A lysine on a short loop, with an aspartate beside it, gives this site a distinctive charged edge. The loop leads into a strand, and nearby helices supply aromatic side chains and an arginine. The target is an NTF2 domain-containing protein from ginger (Zingiber officinale), possibly a single domain of it, and the binder is a nanobody. All structures and outcomes here are model predictions, plausible but not verified by experiment.

Target: MAFANQYYQILASSPQLLFRFYKEGSTLRRLDHRGEMISVTGMDAIKEKLLSVDYSEYRAEIKTVDGQKSMNGCLTVLVAGYLTGKDDGKKKFAQFFMLAPQDKGYNVLNDIFRLLAPEQAQDAAMRLLVK

Starting nanobody: QVQLVEYGGGSVQAGGYLRLSCVASGSTSSIDTMGWYRQAPGKERELVASIDLLGNTDYADSVKGRFTISRDNAKNTVYLQMNSLKPEDTAVYYCAAELLISFGENYWGQGTQVTVSS

Computed backbone of the complex, before any changes:
């Protein structure tokens, strides 16, 4: 999907430009330093939040991209892959986007980013919940 | 909505130069690619040069080495330096802009005439 390639290419090379994908009504969902999901709304806040992460310390590797049409001409997009840090540590991630139509294109209306737990830890936690 | 206004067209002798500029206004934050197309009488509109947000450029073979595209993102302006002009470069030059996540459609300027006399 051309959007995903475009988004992560800009993330890798010029992350200060990522805010251009969004609009004033857009909302980001991100983990804060305490591990709680927070919402960030509006172009200034989104730009500030995106700049607060030093993406130059990470390389994204996209593994899967799935897209689906939704109501009102919107598109939902789910991306899964890995972020590799400078220490070569790999973290799984998933990122959900909702793309809203605009004149001659789309913008990102919603964006939810999650780092995913390692599979071994996830399997252990799942066994505890099933008990 | 994006509006595009071209400046800098005109008439020159073969071997001369011109510099075109195009200023984008309106909802410009989502623009990815800006560029120049041209259309000579009786011909289809063709890409001359384009530049994206990352600075990647593309040029028609017929203008490589003679034309240079550049961009000022803060001013939402794209420039085309046209050197060593030939009569074959005579055309209406159109500024174009394409959004990030695009439907594949451009915004277009009104065009500016470039005429190169032998």
């Amino acid at each position: 999907m051309a959007f995903a390639n475009q988004y992560y290419q800009i993330l890798a090379s010029s992350p200060q430009l990522l805010f251009r994908f969004y609009k004033e009504g857009s909302t980001l969902r991100r983990l804060d330093h305490r591990g709680e999901m927070i919402s960030v709304t509006g172009m200034d806040a989104i730009k500030e939040k995106l700049l607060s992460v030093d993406y130059s310390e990470y390389r994204a590797e996209i593994k899967t991209v799935d897209g689906q049409k939704s109501m009102n001409g919107c598109l939902t997009v789910l991306v899964a892959g890995y972020l590799t840090g400078k220490d070569d540590g790999k973290k799984k991630f998933a990122q959900f986007f909702m793309l809203a139509p605009q004149d001659k294109g789309y913008n990102v209306l919603n964006d939810i980013f999650r780092l995913l737990a390692p599979e071994q830890a996830q399997d252990a936690a799942m066994r505890l919940l099933v008990k | 909505q994006v509006q595009l206004v071209e400046y800098g067209g005109g008439s020159v002798q073969a071997g001369g130069y011109l510099r075109l500029s195009c200023v984008a206004s309106g909802s410009t934050s989502s623009i990815d690619t800006m560029g120049w197309y041209r259309q000579a009488p009786g011909k289809e509109r063709e890409l001359v040069a384009s530049i994206d947000l990352l600075g990647n450029t593309d040029y028609a073979d017929s203008v490589k080495g003679r034309f240079t595209i550049s961009r000022d993102n803060a001013k939402n302006t794209v420039y085309l330096q046209m050197n060593s002009l030939k009569p074959e470069d005579t055309a209406v030059y159109y500024c174009a802009a394409e959004l990030l996540i695009s439907f594949g459609e451009n915004y277009w300027g009104q065009g500016t005439q470039v005429t190169v006399s032998s």

Numbering runs sequentially along each chain, without an antibody scheme. At the start, the nanobody's CDR3 lies along the target's Gln102 to Tyr106 and reaches Phe3 and Phe21, while CDR1 and CDR2 meet helical residues including Gln6, Ile10 and Arg20. Each candidate is made from the running best and compared with it.

## Candidate 1: S29G + E105I

With S29G + E105I, the modelled interface deteriorates sharply, and no reliable pose emerges. In CDR1, Ser29 had a backbone hydrogen bond to the target's Arg20; in CDR3, Glu105 formed a salt bridge with the target's Lys104. Glycine adds flexibility and isoleucine removes the charge, but their effects cannot be separated.

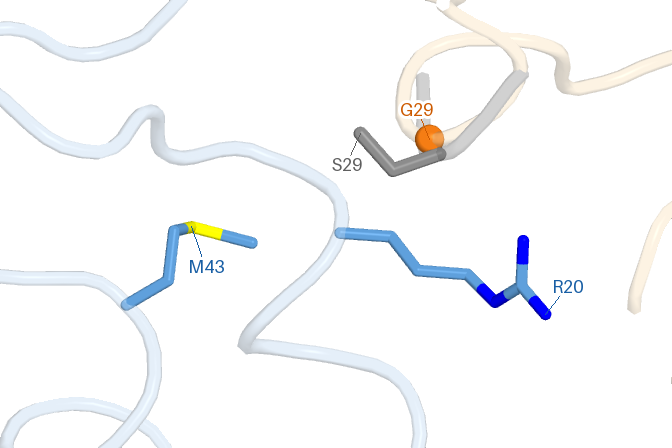
S29G laid onto the earlier pose near Arg20 and Met43, with the old side chain gray, the new one orange and target residues blue. In every panel, a dashed line is a polar contact in that particular model; a bond that most other predictions lack is treated as absent in the text.

## Candidate 2: L54F

L54F underperforms badly in silico. Leu54, in CDR2, rests against the target's helical Gln9 and Ile10, whereas the phenylalanine variant cannot be placed with confidence. A rigid ring may be too bulky for this surface.

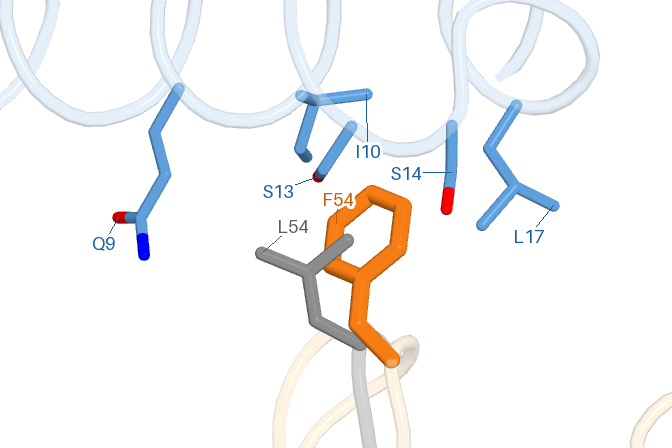
L54F overlaid on the earlier pose near the target's Gln9, Ile10 and Ser13.

## Candidate 3: L99G

L99G is predicted to impair binding severely. The binder's Leu99, in CDR3, lies against the target's Gln102. Glycine removes that side chain and probably loosens the loop, which could explain why no dependable pose remains.

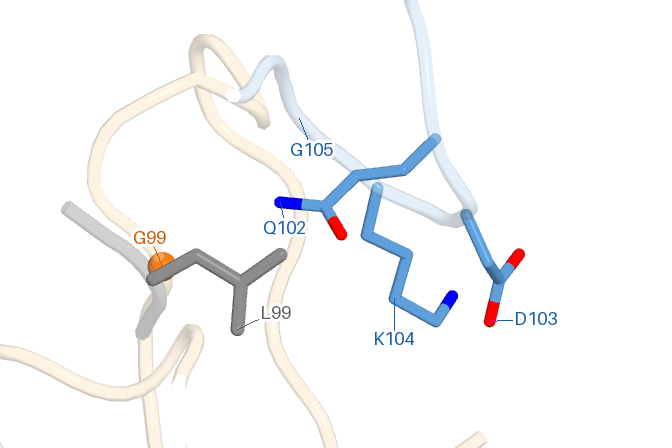
L99G overlaid on the earlier pose beside the target's Gln102 to Gly105.

## Candidate 4: N56S

N56S is computed to be strongly unfavorable. Neither asparagine nor serine at this CDR2 position keeps a steady contact with the target, so the contacts leave the loss unexplained.

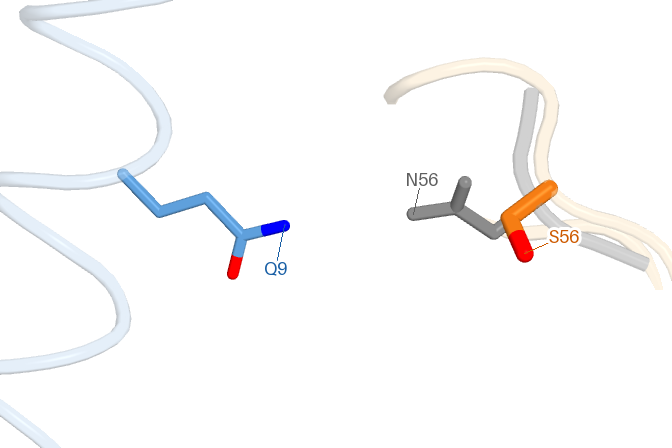
N56S with the target's Gln9.

## Candidate 5: F103V

F103V improves the modelled interface and becomes the running best. Like phenylalanine, valine at this CDR3 position makes a backbone-to-backbone hydrogen bond with the target's Lys104 and sits against Lys104 and Tyr106. Contact with the target's Gly105 goes, while the binder's Leu100 gains a backbone hydrogen bond to Gln6. The smaller side chain may let the loop settle more comfortably.

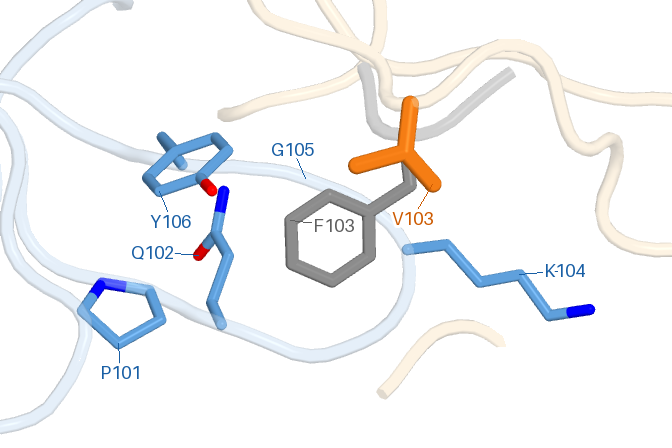
F103V with the target's Lys104, Gly105 and Tyr106.

## Candidate 6: S29Y

Predicted binding suffers greatly with S29Y. In the running best, Ser29 only grazes the target's Arg20, and with tyrosine the pose becomes uncertain. A large ring may be hard to accommodate in this part of CDR1.

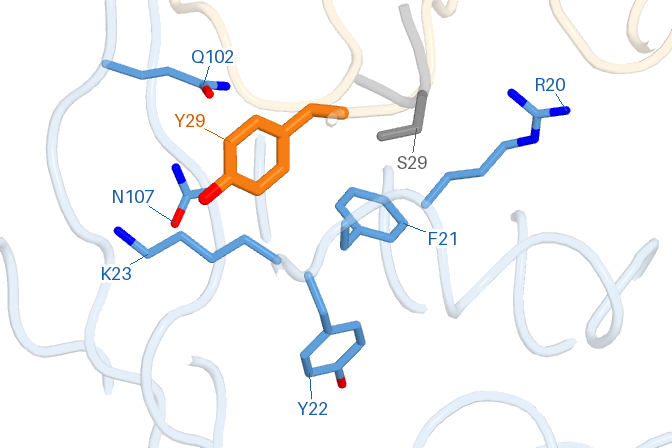
S29Y overlaid on the earlier pose near the target's Arg20, Phe21 and Tyr22.

## Candidate 7: L53T

L53T falls far short of the running best in silico. Leu53, in CDR2, nestles against the target's Leu17 and Arg20, and no convincing pose survives the swap. Threonine, shorter and more polar, probably cannot cover the leucine and the arginine's hydrocarbon stem as well.

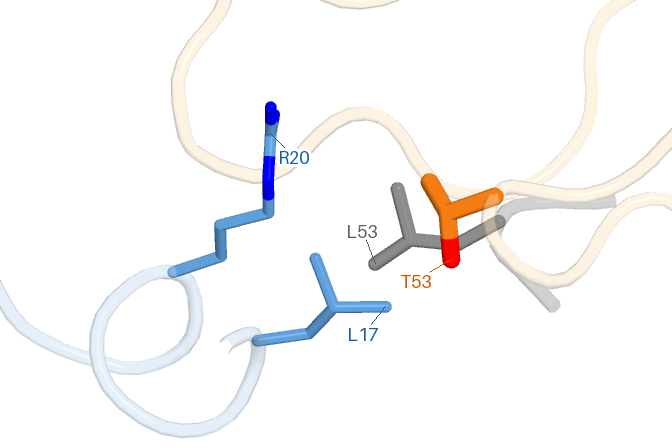
L53T overlaid on the earlier pose beside the target's Leu17 and Arg20.

## Candidate 8: L100Q + Y107I

L100Q + Y107I is computed to be highly unfavorable, leaving the docking unresolved. In CDR3, Leu100 had lain against the target's Gln6, Arg20 and Phe21, with a backbone hydrogen bond to Gln6. Tyr107 had hydrogen-bonded to the side chain and backbone of the target's Asp103 and leaned on Lys104. Glutamine makes a greasy contact polar, and isoleucine lacks tyrosine's ring and hydroxyl; either could be responsible.

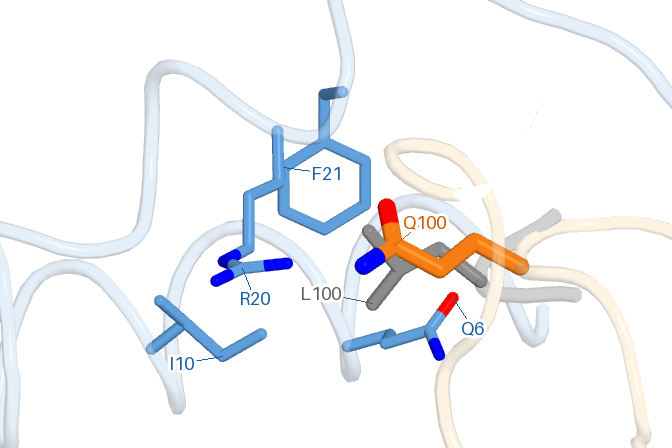
L100Q overlaid on the earlier pose among the target's Gln6, Ile10, Arg20 and Phe21.

## Candidate 9: N106Y

The modelled interface deteriorates greatly with N106Y. The binder's Asn106, in CDR3, merely brushes the target's Lys104, yet the tyrosine variant has no trustworthy pose. So slight a contact does not account for the result, though the ring might disturb the loop's shape.

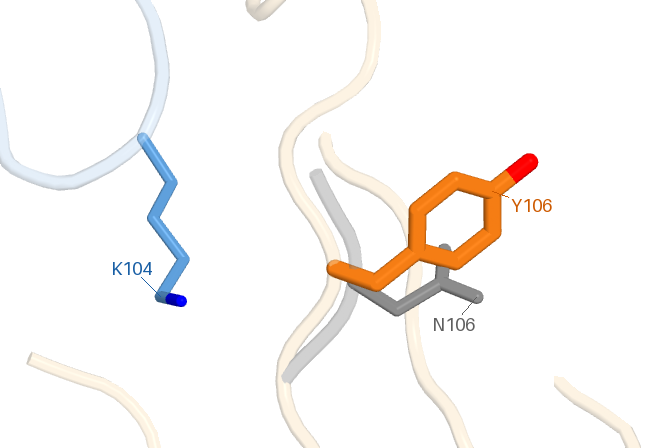
N106Y overlaid on the earlier pose near the target's Lys104.

## Candidate 10: S102D

S102D is predicted to impair binding heavily. Serine and aspartate alike make only glancing contact with the target's Lys104 and Gly105. Elsewhere in CDR3, Leu100 loses its backbone hydrogen bond to Gln6, and Glu105 its salt bridge with Lys104. The added charge may shift the loop; being near a lysine is not enough to make an acid useful.

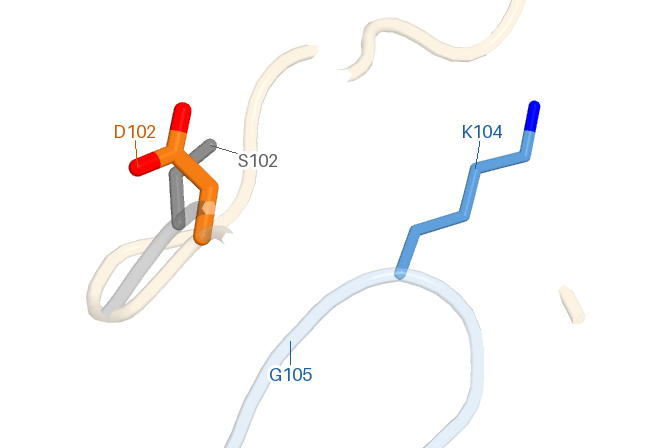
S102D with the target's Lys104 and Gly105.

## Candidate 11: L100M

L100M underperforms by a wide margin in silico. Methionine keeps leucine's contacts with the target's Arg20 and Phe21 but loses both the packing and the backbone hydrogen bond at Gln6. The binder's Arg71 also comes close to Arg20, bringing like charges together. Leucine's branched shape may therefore matter as well as its hydrophobicity.

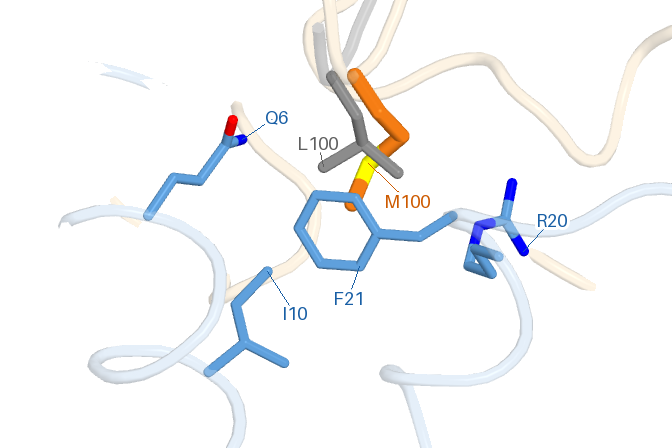
L100M among the target's Gln6, Ile10, Arg20 and Phe21.

## Candidate 12: D32N + E105K

D32N + E105K outperforms the running best in silico and replaces it. In CDR1, Asp32's hydrogen bond to the target's Gln6 gives way to a faint touch from asparagine. The binder's new Lys105 still lies against the target's Lys104, without the salt bridge. These losses do not explain the gain, and neither swap can take the credit alone, but both interactions appear dispensable here.

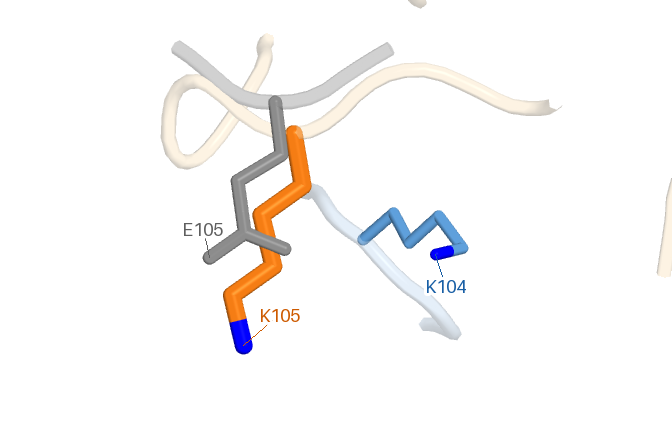
E105K beside the target's Lys104.

## Candidate 13: S30R

S30R leaves predicted binding essentially unchanged and is not kept. Ser30, in CDR1, skims the target's Arg20, Gln102 and Asn107, whereas arginine hydrogen-bonds to Gln102 and rests on Asn107. The binder's Ile101 also gains a backbone hydrogen bond to Gln6, and its Val103 meets the target's Gly105. The cost of ordering a long side chain may offset these additions.

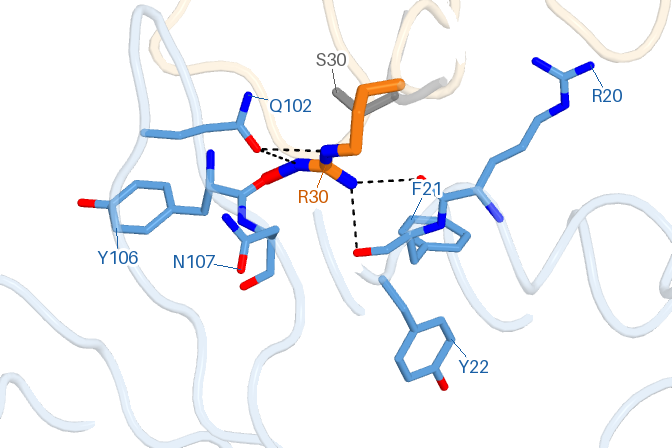
S30R near the target's Arg20, Gln102 and Asn107.

## Candidate 14: S30A

S30A is computed to be about neutral, so serine stays. Alanine makes the same light contacts with the target's Arg20, Gln102 and Asn107, suggesting that the hydroxyl contributes little in this design.

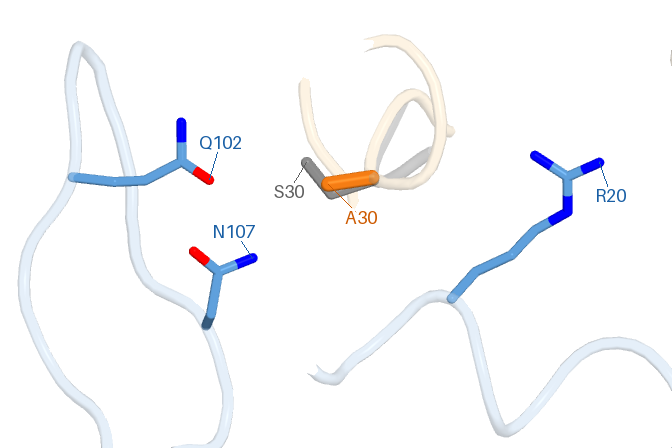
S30A near the target's Arg20, Gln102 and Asn107.

## Candidate 15: V103N + K105E

V103N + K105E is predicted to improve binding and is carried forward. Asn103 retains valine's packing and backbone hydrogen bond with the target's Lys104 but gives up contact with the target's Tyr106. Glu105 restores the salt bridge to Lys104, and the binder's Ser30 gains a hydrogen bond to Gln102. Pairing opposite charges plausibly helps, although neither swap is tested alone.

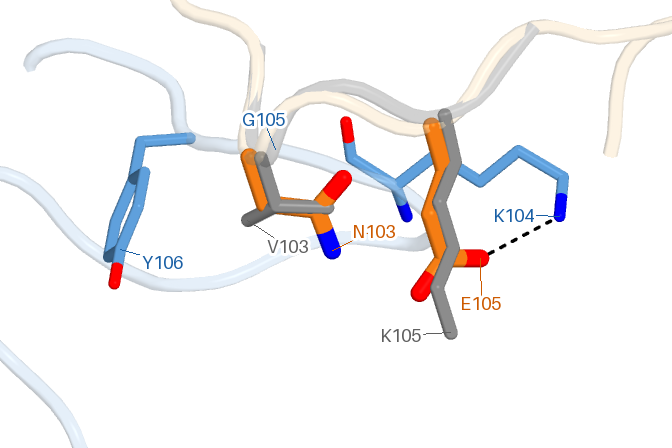
V103N and K105E with the target's Lys104, Gly105 and Tyr106.

## Candidate 16: N106P

The modelled interface holds about level with N106P, which is not adopted. Proline, like asparagine, has only marginal contact with the target's Lys104. This CDR3 position apparently tolerates a compact, constrained residue, although it did not tolerate tyrosine earlier.

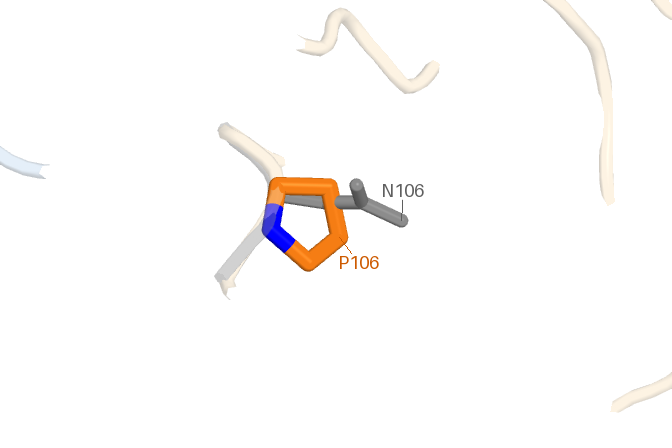
N106P, with no target residue close enough to be drawn.

## Candidate 17: I101Y + N106D

I101Y + N106D is computed to be very unfavorable. Ile101, in CDR3, sits among the target's Phe3, Phe21, Leu99, Tyr106 and Asn107, its backbone hydrogen-bonded to that of Tyr106. Tyrosine keeps that bond, reaches Leu75 and adds a backbone hydrogen bond to Gln6, but loses Phe21 and Asn107. The binder's Leu100 gains contact with Gln6, while Asp106, like asparagine, scarcely meets Lys104. The ring may fit the hydrophobic pocket poorly, but the aspartate could also be to blame.

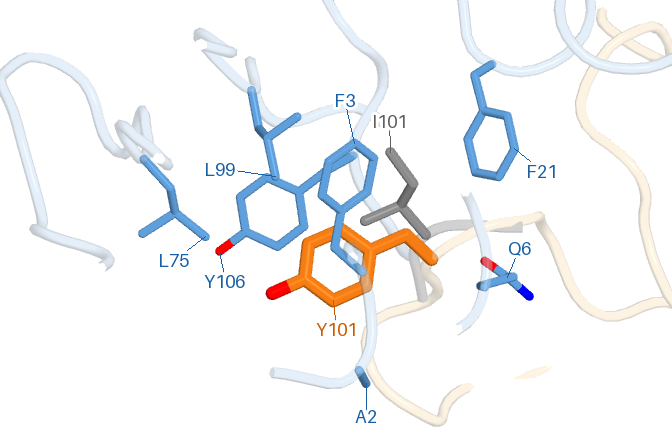
I101Y among the target's Phe3, Phe21, Leu75, Leu99 and Tyr106.

## Candidate 18: S29Q

S29Q performs about as well as the running best in silico and is set aside. Glutamine preserves serine's backbone hydrogen bond to the target's Arg20, while the binder's Ser30 switches its hydrogen bond from Gln102 to Asn107. A flexible polar side chain seems acceptable where a ring was not.

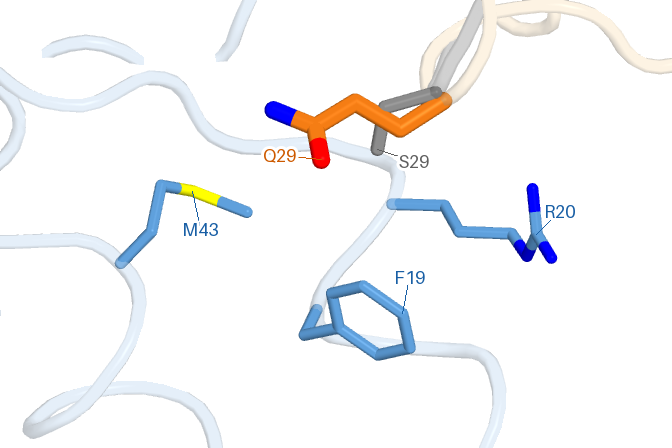
S29Q near the target's Phe19, Arg20 and Met43.

## The overall best

Candidate 15 is the overall best. It differs from the start by D32N + F103N, position 105 having returned to glutamate. It far outperforms the starting nanobody in silico, and its interface is predicted with confidence.

Final nanobody: QVQLVEYGGGSVQAGGYLRLSCVASGSTSSINTMGWYRQAPGKERELVASIDLLGNTDYADSVKGRFTISRDNAKNTVYLQMNSLKPEDTAVYYCAAELLISNGENYWGQGTQVTVSS

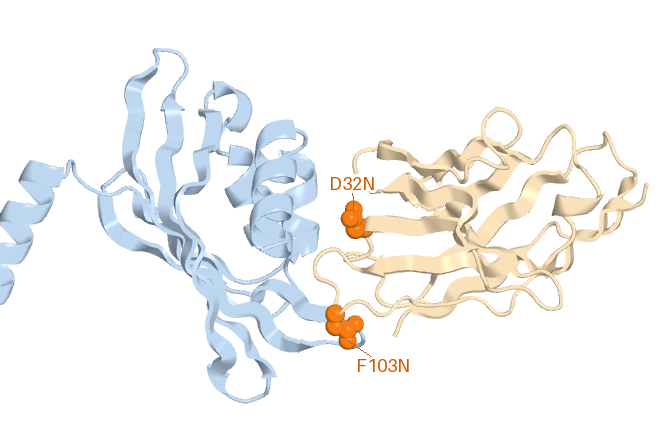
The whole final complex, with the target pale blue, the binder pale orange and side chains that differ from the start as orange spheres.

## What this target wants

The predictions favor a CDR3 that combines backbone pairing with aliphatic packing. The binder's Ile101 occupies the pocket formed by the target's Phe3, Phe21, Leu99 and Tyr106, and binder positions 101 and 103 pair with the backbone of Tyr106 and Lys104. Leucines are favored at binder positions 53 and 100 against Arg20, at 54 against Gln9 and Ile10, and at 99 against Gln102.

At the charged edge, the favored design has asparagine at 103, where a ring is unnecessary, glutamate at 105 facing Lys104, and tyrosine at 107 bonding to Asp103. The salt bridge appears optional, and the evidence for Ile101 and Tyr107 comes from their contacts and from paired swaps. In CDR1, serine or glutamine suits 29, position 30 is permissive, and asparagine at 32 accompanies the best results.

The predictions argue against aromatic rings at binder positions 29, 54 and 106, and against threonine at 53, serine at 56, glycine at 99, methionine at 100 and aspartate at 102. Overall, they favor preserving the fit of the leucines and the shape of CDR3 over simply adding contacts.